Side-chain requirements of a nanobody interface with O-succinylbenzoate--CoA ligase

The starting design is a 112-residue nanobody that sits with all three CDRs and part of its framework against bacterial O-succinylbenzoate--CoA ligase, represented by what may be a single domain. All structures and binding effects described here are computed, and none is measured.

Target sequence: MATTGDMGYIDEDRYLYLVDRSSSLIITGGVNIYPQEIENELAVHEDIADVAIVGRAHDDLGKIPVAFVMLSDGVSEEGMAEQLTQWLGERIAKFKIPREFHFIDELPRTPTGKLVKRHLPDLEPVTG

Starting nanobody, numbered sequentially along the chain: EVQLVESGGGLVQAGGSLRLSCVASGITIDKRLLAWYRQPPGNERDWVATIFDDLASYADSVKGRFTVSRDNAKNTLYLQMNSLEPEDTATYYCWDFGQQIWGQGTLVTVSS

Computed backbone of the complex, before any changes:
């Protein structure tokens, strides 16, 4: 029972169930990748306002880590994927570095600030 | 102000096809996370599909039958629905995760 009083907020129990089911663990080629570790590193970057790391299905690797990044005001996305890759390379193991960076206007978070993960981890190219 | 307006609903026979449109204003859709939801009569609103840029995901019940897409020039999100079943009968809504707003919905009725 969703209510319009929540401006389209989905039933909280179903919402929380889906968050738990996504678990945050990404297994890339048999290697464990924890999104929160990468998110914590990126969150201190001055050019990043918000970030989410999710797994995307990959034919050979199972899942790969990809990043959805909201940049700080006035920051250009030009060259940013390469910059962030190099920045992370100094801070985390190479296999944990996101394979893609997607620059997004707003991330889907609950009023309490929790990422709504059910809609990001399964995104795959539809026309590619 | 952001508005989403759905259209394209109607009555269709089982096995048929429809294409729904969601025209956005107040935002440009190219860097927004957008979704289709549906509310069957007397039931809760269910997720159907999500799109960001050229990436999408689908509910299991619609995979292979429904395709979400967008046209940046028209600032419009589409839902192509093929092989429709009576269980697809619902009011279909588009949703913007950032602004947390719904459109007013478009009714799809699939007759057996």
């Amino acid at each position: 029972m969703a209510t319009t009083g929540d401006m389209g907020y989905i039933d909280e129990d179903r919402y929380l169930y889906l968050v738990d089911r996504s678990s945050s663990l990404i297994i890339t080629g048999g290697v464990n990748i924890y999104p929160q570790e990468i998110e914590n590193e990126l969150a201190v970057h001055e050019d990043i306002a918000d970030v989410a790391i999710v797994g995307r299905a990959h034919d050979d690797l199972g899942k790969i880590p990809v990043a959805f990044v909201m940049l700080s005001d006035g920051v250009s996305e030009e060259g940013m994927a390469e910059q962030l890759t190099q920045w992370l390379g100094e801070r985390i193991a190479k296999f944990k570095i996101p394979r893609e960076f997607h620059f997004i206007d707003e991330l889907p978070r609950t009023p309490t600030g929790k990422l709504v993960k059910r809609h990001l981890p399964d995104l795959e190219p539809v026309t590619g | 102000e952001v508005q989403l307006v759905e259209s394209g609903g109607g009555l269709v026979q089982a096995g048929g096809s429809l294409r729904l449109s969601c025209v956005a204003s107040g935002i440009t859709i190219d860097k927004r996370l957008l979704a289709w939801y549906r509310q069957p009569p007397g039931n809760e609103r269910d997720w159907v599909a999500t799109i960001f840029d050229d990436l999408a995901s689908y509910a299991d019940s619609v995979k292979g039958r429904f395709t979400v897409s967008r046209d940046n020039a028209k600032n419009t999100l589409y839902l192509q629905m093929n092989s429709l079943e009576p269980e697809d009968t619902a009011t279909y809504y588009c949703w913007d995760f950032g602004q947390q707003i719904w459109g007013q919905g478009t009714l799809v009725t699939v007759s057996s």

In CDR1, Lys31 and Arg32 form salt bridges with the target's Glu77 and Glu106, and Leu33 rests on its Pro108 and Leu120. In CDR2, Phe52 covers a strand surface made of the target's Phe68, His102 and Ile104, while binder residues 54 to 57 run along the target's C-terminal tail. The binder's Trp47, Thr50 and Phe97 gather around the target's helical His119. Each mutant is compared with the baseline, the best design up to that point, and all mutations are in the binder.

The first mutant combines p.Ala56Thr and p.Phe97Tyr. Ala56 makes a backbone hydrogen bond with the target's Glu124, and Phe97 lies against its Pro108 and His119. The mutant ranks far worse and yields no reliable binding mode. A β-branched threonine might disturb the backbone pairing, but the two mutations cannot be separated here.

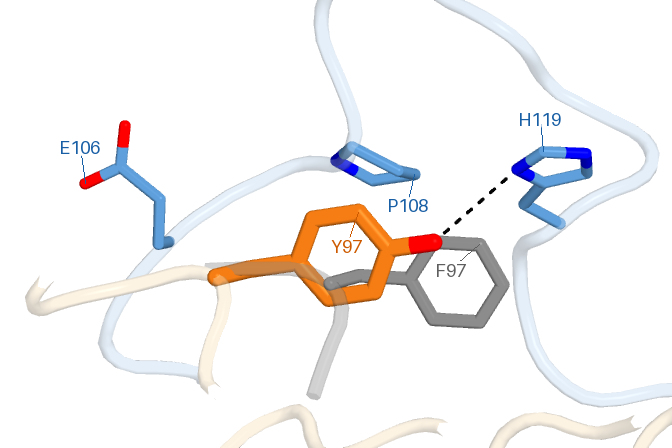
The p.Phe97Tyr site near Glu106, Pro108 and His119, with the old side chain gray, the new one orange and target residues blue. Each close-up shows one of several predicted models, with close polar atoms joined by dashes; the discussion ignores those that don't recur across predictions.

The next mutant carries p.Arg32Lys, p.Phe52Trp, p.Ser57Asn and p.Phe97Tyr. The original residues respectively touch the target's Glu106, its strand surface, Asp122 and Leu123, and Pro108 and His119. The predicted effect is positive, and all four mutations enter the baseline. In a shifted pose, Lys32 pairs with the target's Asp105, Trp52 extends to Pro121, Asn57 hydrogen-bonds to the backbone of Arg118 and Leu120, and Tyr97 hydrogen-bonds to His119. The binder's Leu33 trades the target's Leu120 for Glu106 and Leu107, while Lys31 loses its salt bridge and backbone bond. The larger ring and added hydrogen bonds plausibly help, though no one mutation can be credited. Tyrosine at position 97 is evidently acceptable in this company.

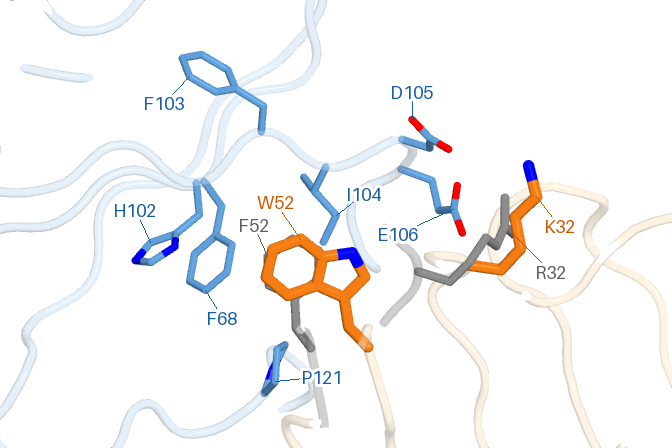
The p.Phe52Trp and p.Arg32Lys sites with the target's Phe68, His102, Ile104, Asp105, Glu106 and Pro121.

With p.Tyr97Glu, an acid replaces the ring that contacts the target's Pro108 and His119. This is predicted to be strongly deleterious. Glu97 still touches Pro108, but the bond to His119 disappears and the pose moves, costing Thr50 its own bond to that residue and Leu33 some packing. The binder's Lys31 regains the target's Glu77, which is not enough. Glutamate probably lacks the shape for this site and brings charge near the target's Glu106.

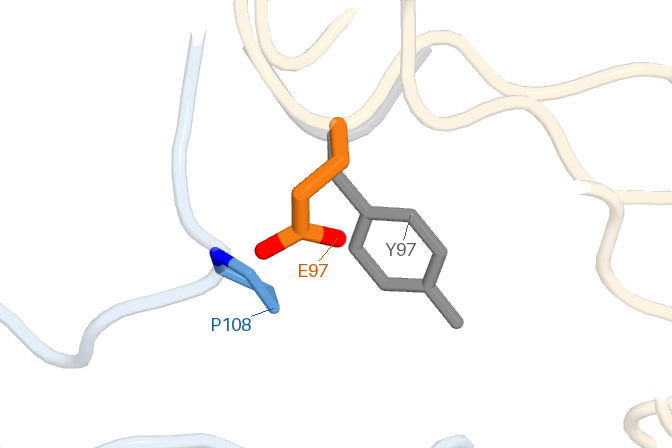
The p.Tyr97Glu site beside the target's Pro108, with the old binder superposed on the new pose.

Another mutant pairs p.Lys31Arg with p.Tyr97Phe. Lys31 only grazes the target's Asp105, whereas Tyr97 engages its Pro108 and His119. The pair ranks much lower, and no dependable pose emerges. Both substitutions are conservative, but removing a hydrogen-bonding hydroxyl is the likelier cause.

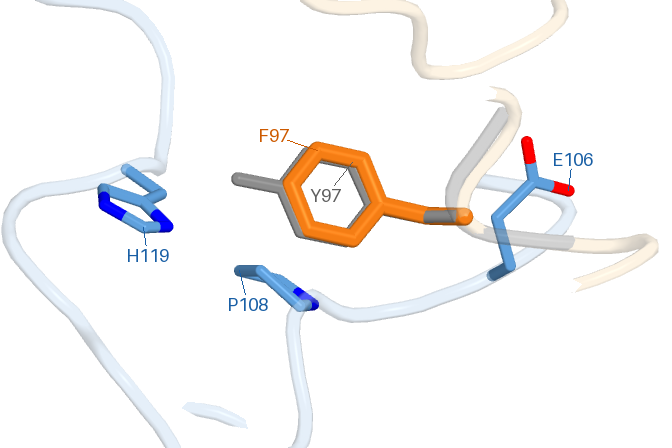
The p.Tyr97Phe site among the target's Glu106, Pro108 and His119.

The mutations p.Leu33Asp, p.Thr50Asp, p.Ala56Lys and p.Tyr97Gly are then made together. Leu33 lies on the target's Glu106 to Pro108 and on Pro121, Thr50 and Tyr97 both engage His119, and Ala56 now pairs with the backbone of Asp122. The predicted effect is strongly negative, with no convincing complex. Introducing charges into close packing while deleting an aromatic ring offers several possible causes.

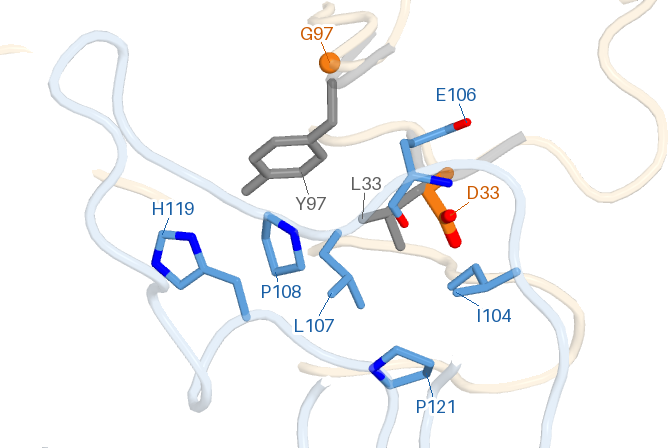
The p.Leu33Asp and p.Tyr97Gly sites, superposed on the baseline pose, near the target's Glu106, Leu107, Pro108, His119 and Pro121.

On its own, p.Leu33Lys alters the residue that packs between the target's prolines and makes a backbone hydrogen bond to its Glu106. It ranks far worse, and the binder cannot be placed reliably. Although acidic target residues are close, this spot appears to need a nonpolar side chain, probably because a charge would be poorly solvated there.

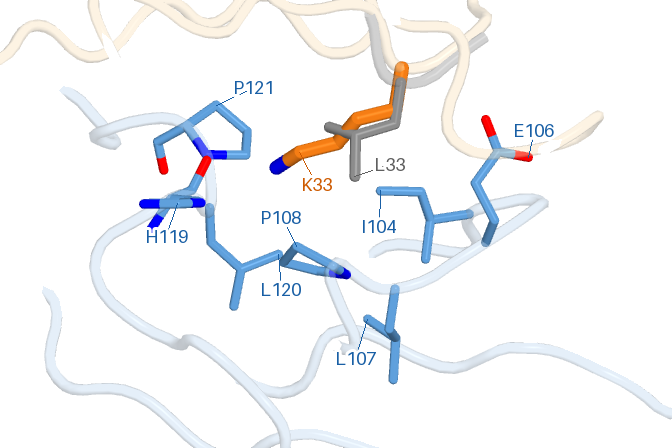
The p.Leu33Lys site, superposed on the baseline pose, with the target's Glu106, Leu107, Pro108, Leu120 and Pro121.

In the mutant with p.Thr50Glu and p.Asp96Ser, Thr50 is the residue that packs on the target's His119 and bonds to its backbone, while Asp96 sits near the like-charged Glu106. The combination is predicted to be highly deleterious and leaves the pose undetermined. Any relief of repulsion may be outweighed by forcing a long acid into threonine's small space, though neither mutation is tested alone.

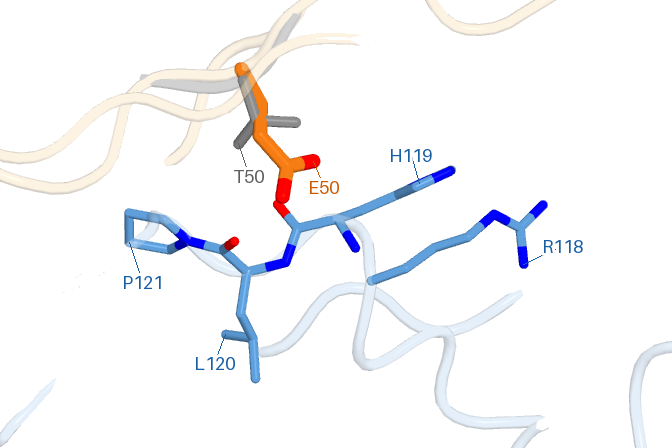
The p.Thr50Glu site, superposed on the baseline pose, beside the target's Arg118, His119, Leu120 and Pro121.

The single mutation p.Tyr97Phe removes only the hydroxyl from the ring that contacts the target's Pro108 and His119. The mutant ranks far lower, without a credible docked structure. This suffices to explain the earlier result with p.Lys31Arg and points to the hydrogen bond with His119. Since the starting design docks with phenylalanine here, the dependence seems specific to the shifted interface.

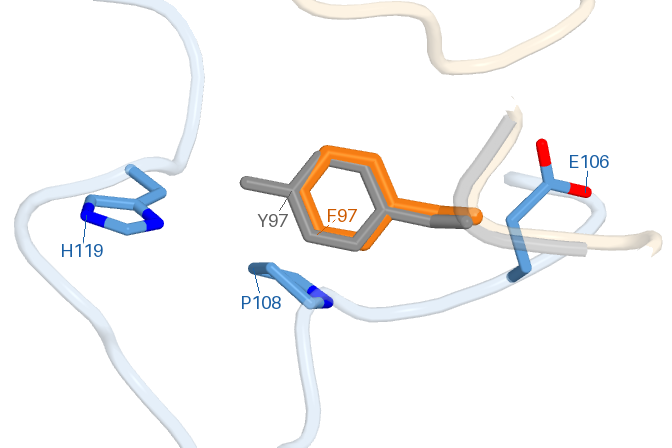
The p.Tyr97Phe site, superposed on the baseline pose, with the target's Glu106, Pro108 and His119.

Next, p.Asp30Arg accompanies p.Trp52Phe. Asp30 has no persistent target contact, and Trp52 spans the target's strand surface and Pro121. This mutant ranks worse. Phe52 keeps the strand contacts but loses Pro121, and Arg30 merely brushes the target's Asp105. The binder's Lys31 recovers its starting contacts, and Lys32 switches to the target's Glu106. The smaller ring's shorter reach is a reasonable explanation, although Arg30 may contribute.

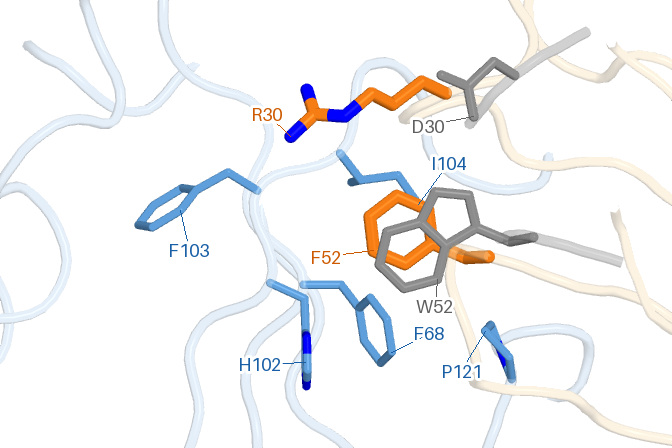
The p.Trp52Phe and p.Asp30Arg mutant near the target's Phe68, His102, Ile104 and Pro121.

The pair p.Trp52Leu and p.Tyr97Leu replaces the rings lying on the target's strands and beside its His119. The predicted effect is severely negative, and no trustworthy pose remains. Leucine preserves hydrophobicity but offers neither a broad flat face nor a hydroxyl, and either loss could matter.

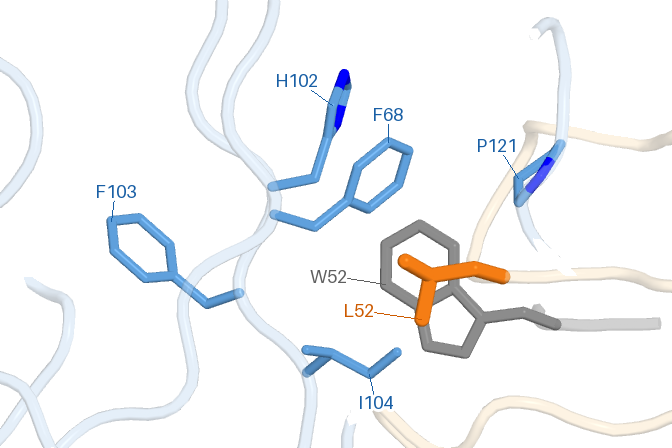
The p.Trp52Leu site facing the target's Phe68, His102, Ile104 and Pro121.

A further mutant contains p.Lys32Tyr, p.Leu33Phe, p.Trp52Tyr and p.Asp96Ala. In the baseline, Lys32 pairs with the target's Asp105, Leu33 and Trp52 pack on its loops and strands, and Asp96 lies near its Glu106. The mutant ranks much worse and has no well-defined binding mode. A lost charge pair, crowding at position 33 and a smaller ring at position 52 are all candidate causes.

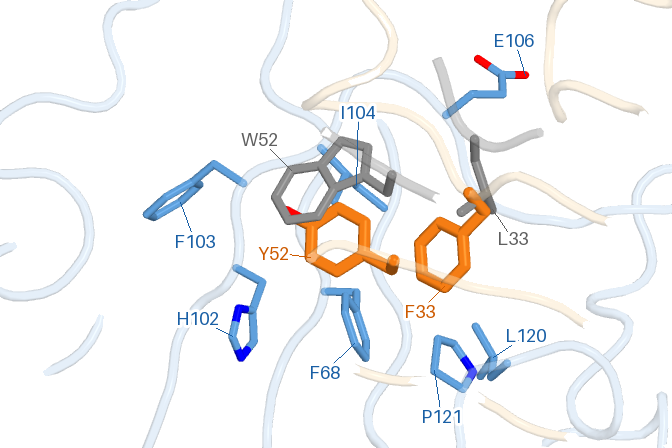
The p.Leu33Phe and p.Trp52Tyr sites with the target's Phe68, His102, Ile104, Glu106 and Pro121.

The mutations p.Lys31Arg and p.Gln100Phe change residues that make only glancing contact, with the target's Asp105 and Arg109 respectively. Together they are predicted to be beneficial, and both join the baseline. Arg31 forms a salt bridge with the target's Glu77, Phe100 packs on its Pro111, and Lys32 moves from Asp105 to Glu106. Arginine's reach and the favorable stacking of aromatic rings on proline could each extend the interface at its edges.

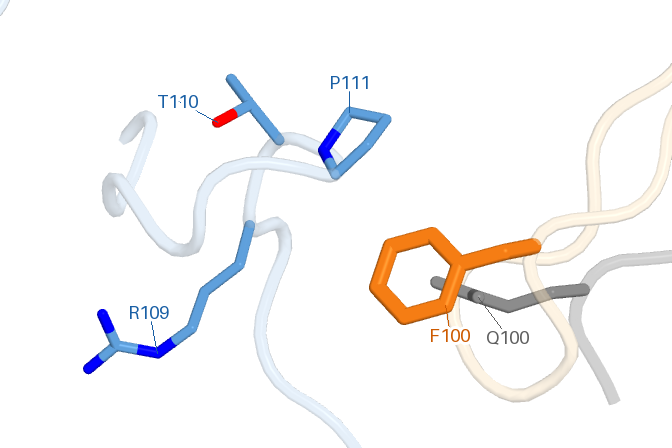
The p.Gln100Phe site beside the target's Arg109, Thr110 and Pro111.

The following mutant joins p.Leu55Tyr with p.Gly98Ile. Leu55 rests on the target's Pro121, and Gly98 scarcely reaches its Glu106. It ranks far lower. Tyr55 keeps Pro121 and adds the target's Leu123, and Ile98 packs on Glu106, so the contacts do not explain the result. CDR3 may need glycine's flexibility, but that is conjecture.

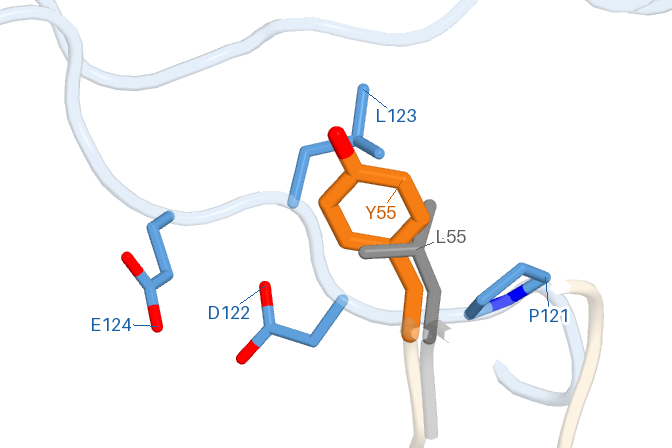
The p.Leu55Tyr site along the target's Pro121, Asp122, Leu123 and Glu124.

With p.Asn57Arg and p.Phe100Leu, the residues replaced are the asparagine bonded to the backbone of the target's Arg118 and Leu120 and the ring on its Pro111. The predicted effect is negative. Arg57 retains those bonds and adds a salt bridge with the target's Asp122, whereas Leu100 leaves Pro111 and only skims Arg109. Lost ring packing seems the likelier cause, although a cost from arginine cannot be excluded.

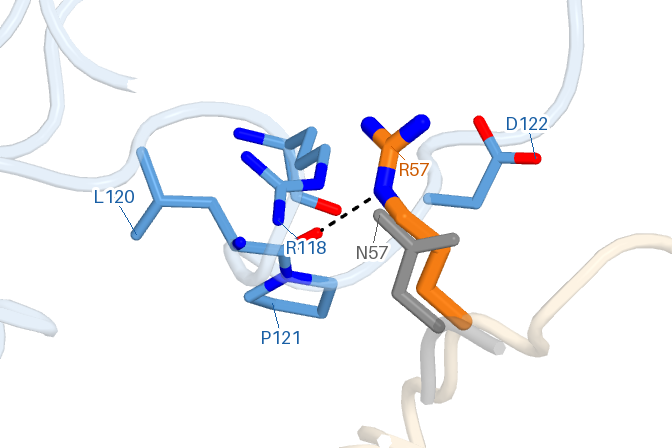
The p.Asn57Arg site with the target's Arg118, Leu120, Pro121 and Asp122.

The combination of p.Leu33Tyr and p.Tyr97Glu changes two residues that share the target's Pro108. It is predicted to be strongly deleterious, and the model settles on no clear pose. Glu97 already fares badly alone in an earlier baseline, so this says little about Tyr33 beyond its failure to compensate.

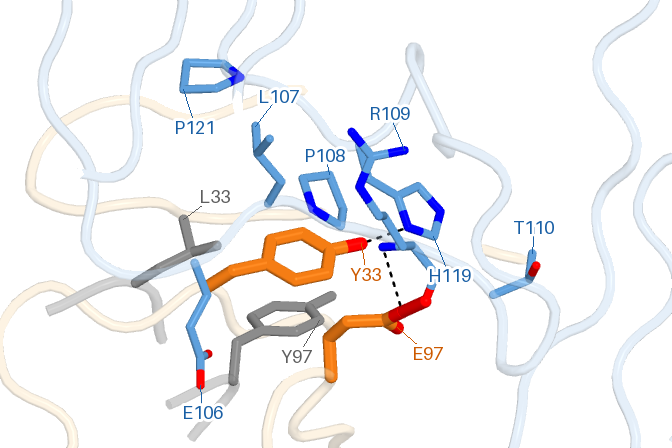
The p.Leu33Tyr and p.Tyr97Glu sites, superposed on the baseline pose, near the target's Glu106, Pro108, His119 and Pro121.

The mutation p.Gln99Asn shortens a CDR3 side chain that has no lasting contact with the target. It is predicted to be neutral, and the baseline is kept. Asn99 is equally uninvolved, as expected for a similar amide away from the interface.

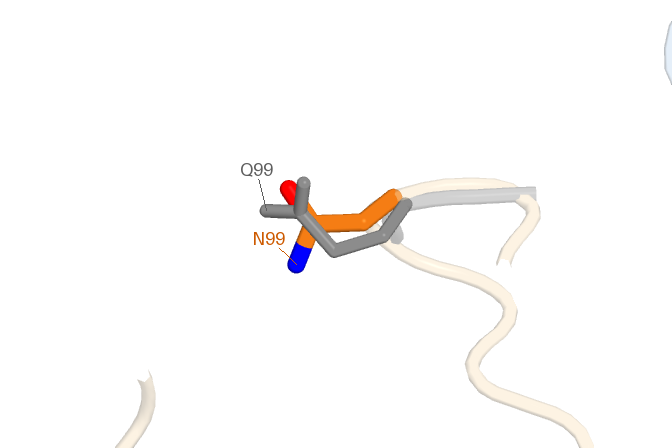
The p.Gln99Asn site, with no target residue near enough to be drawn.

The mutation p.Asp53Lys reverses the charge of a CDR2 residue that also lacks a stable target contact. It ranks higher and becomes the baseline. Lys53 makes no persistent contact either, so direct interactions do not account for the gain. Longer-range attraction to this acidic target is one possibility.

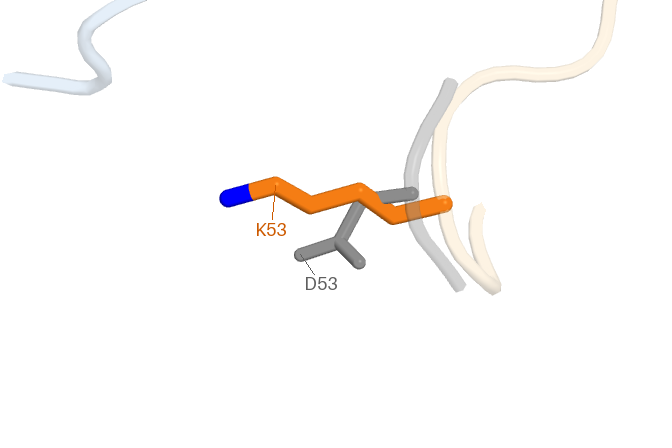
The p.Asp53Lys site, with no target residue within drawing range.

This last mutant is the best overall, ranking far better than the start with a confidently predicted interface. It carries p.Lys31Arg, p.Arg32Lys, p.Phe52Trp, p.Asp53Lys, p.Ser57Asn, p.Phe97Tyr and p.Gln100Phe.

Final sequence: EVQLVESGGGLVQAGGSLRLSCVASGITIDRKLLAWYRQPPGNERDWVATIWKDLANYADSVKGRFTVSRDNAKNTLYLQMNSLEPEDTATYYCWDYGQFIWGQGTLVTVSS

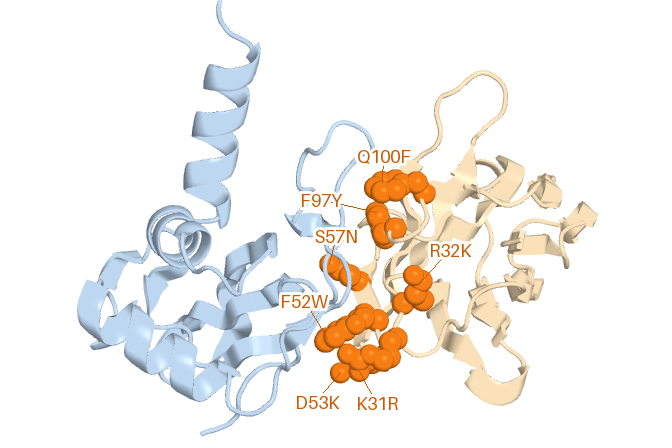
The final complex, with the target pale blue, the binder pale orange and side chains that differ from the start as orange spheres.

For this target, the predictions favor a closely fitted core. Binder position 97 calls for tyrosine, with its ring on the target's Pro108 and its hydroxyl available to His119, and position 33 suits leucine against Glu106 to Pro108. These positions have the clearest support from single mutations. The best design also places tryptophan at 52 across the target's Phe68, His102, Ile104 and Pro121, keeps Trp47 and the small polar Thr50 against His119, and uses Ala56 and Asn57 to hydrogen-bond to the target backbone.

At the edges, the predictions favor an aromatic ring at binder position 100 on the target's Pro111 and positive charge at 31, where arginine finally pairs with both Glu77 and Asp105, although these two arrive together. Lysine is also preferred to aspartate at 53. They disfavor lysine at 33 and loss of the tyrosine at 97 and, on evidence from combined mutations only, acids at 50, smaller side chains at 52 or 100, and added bulk at 55 and 98. Extra contacts alone do not ensure better predicted binding.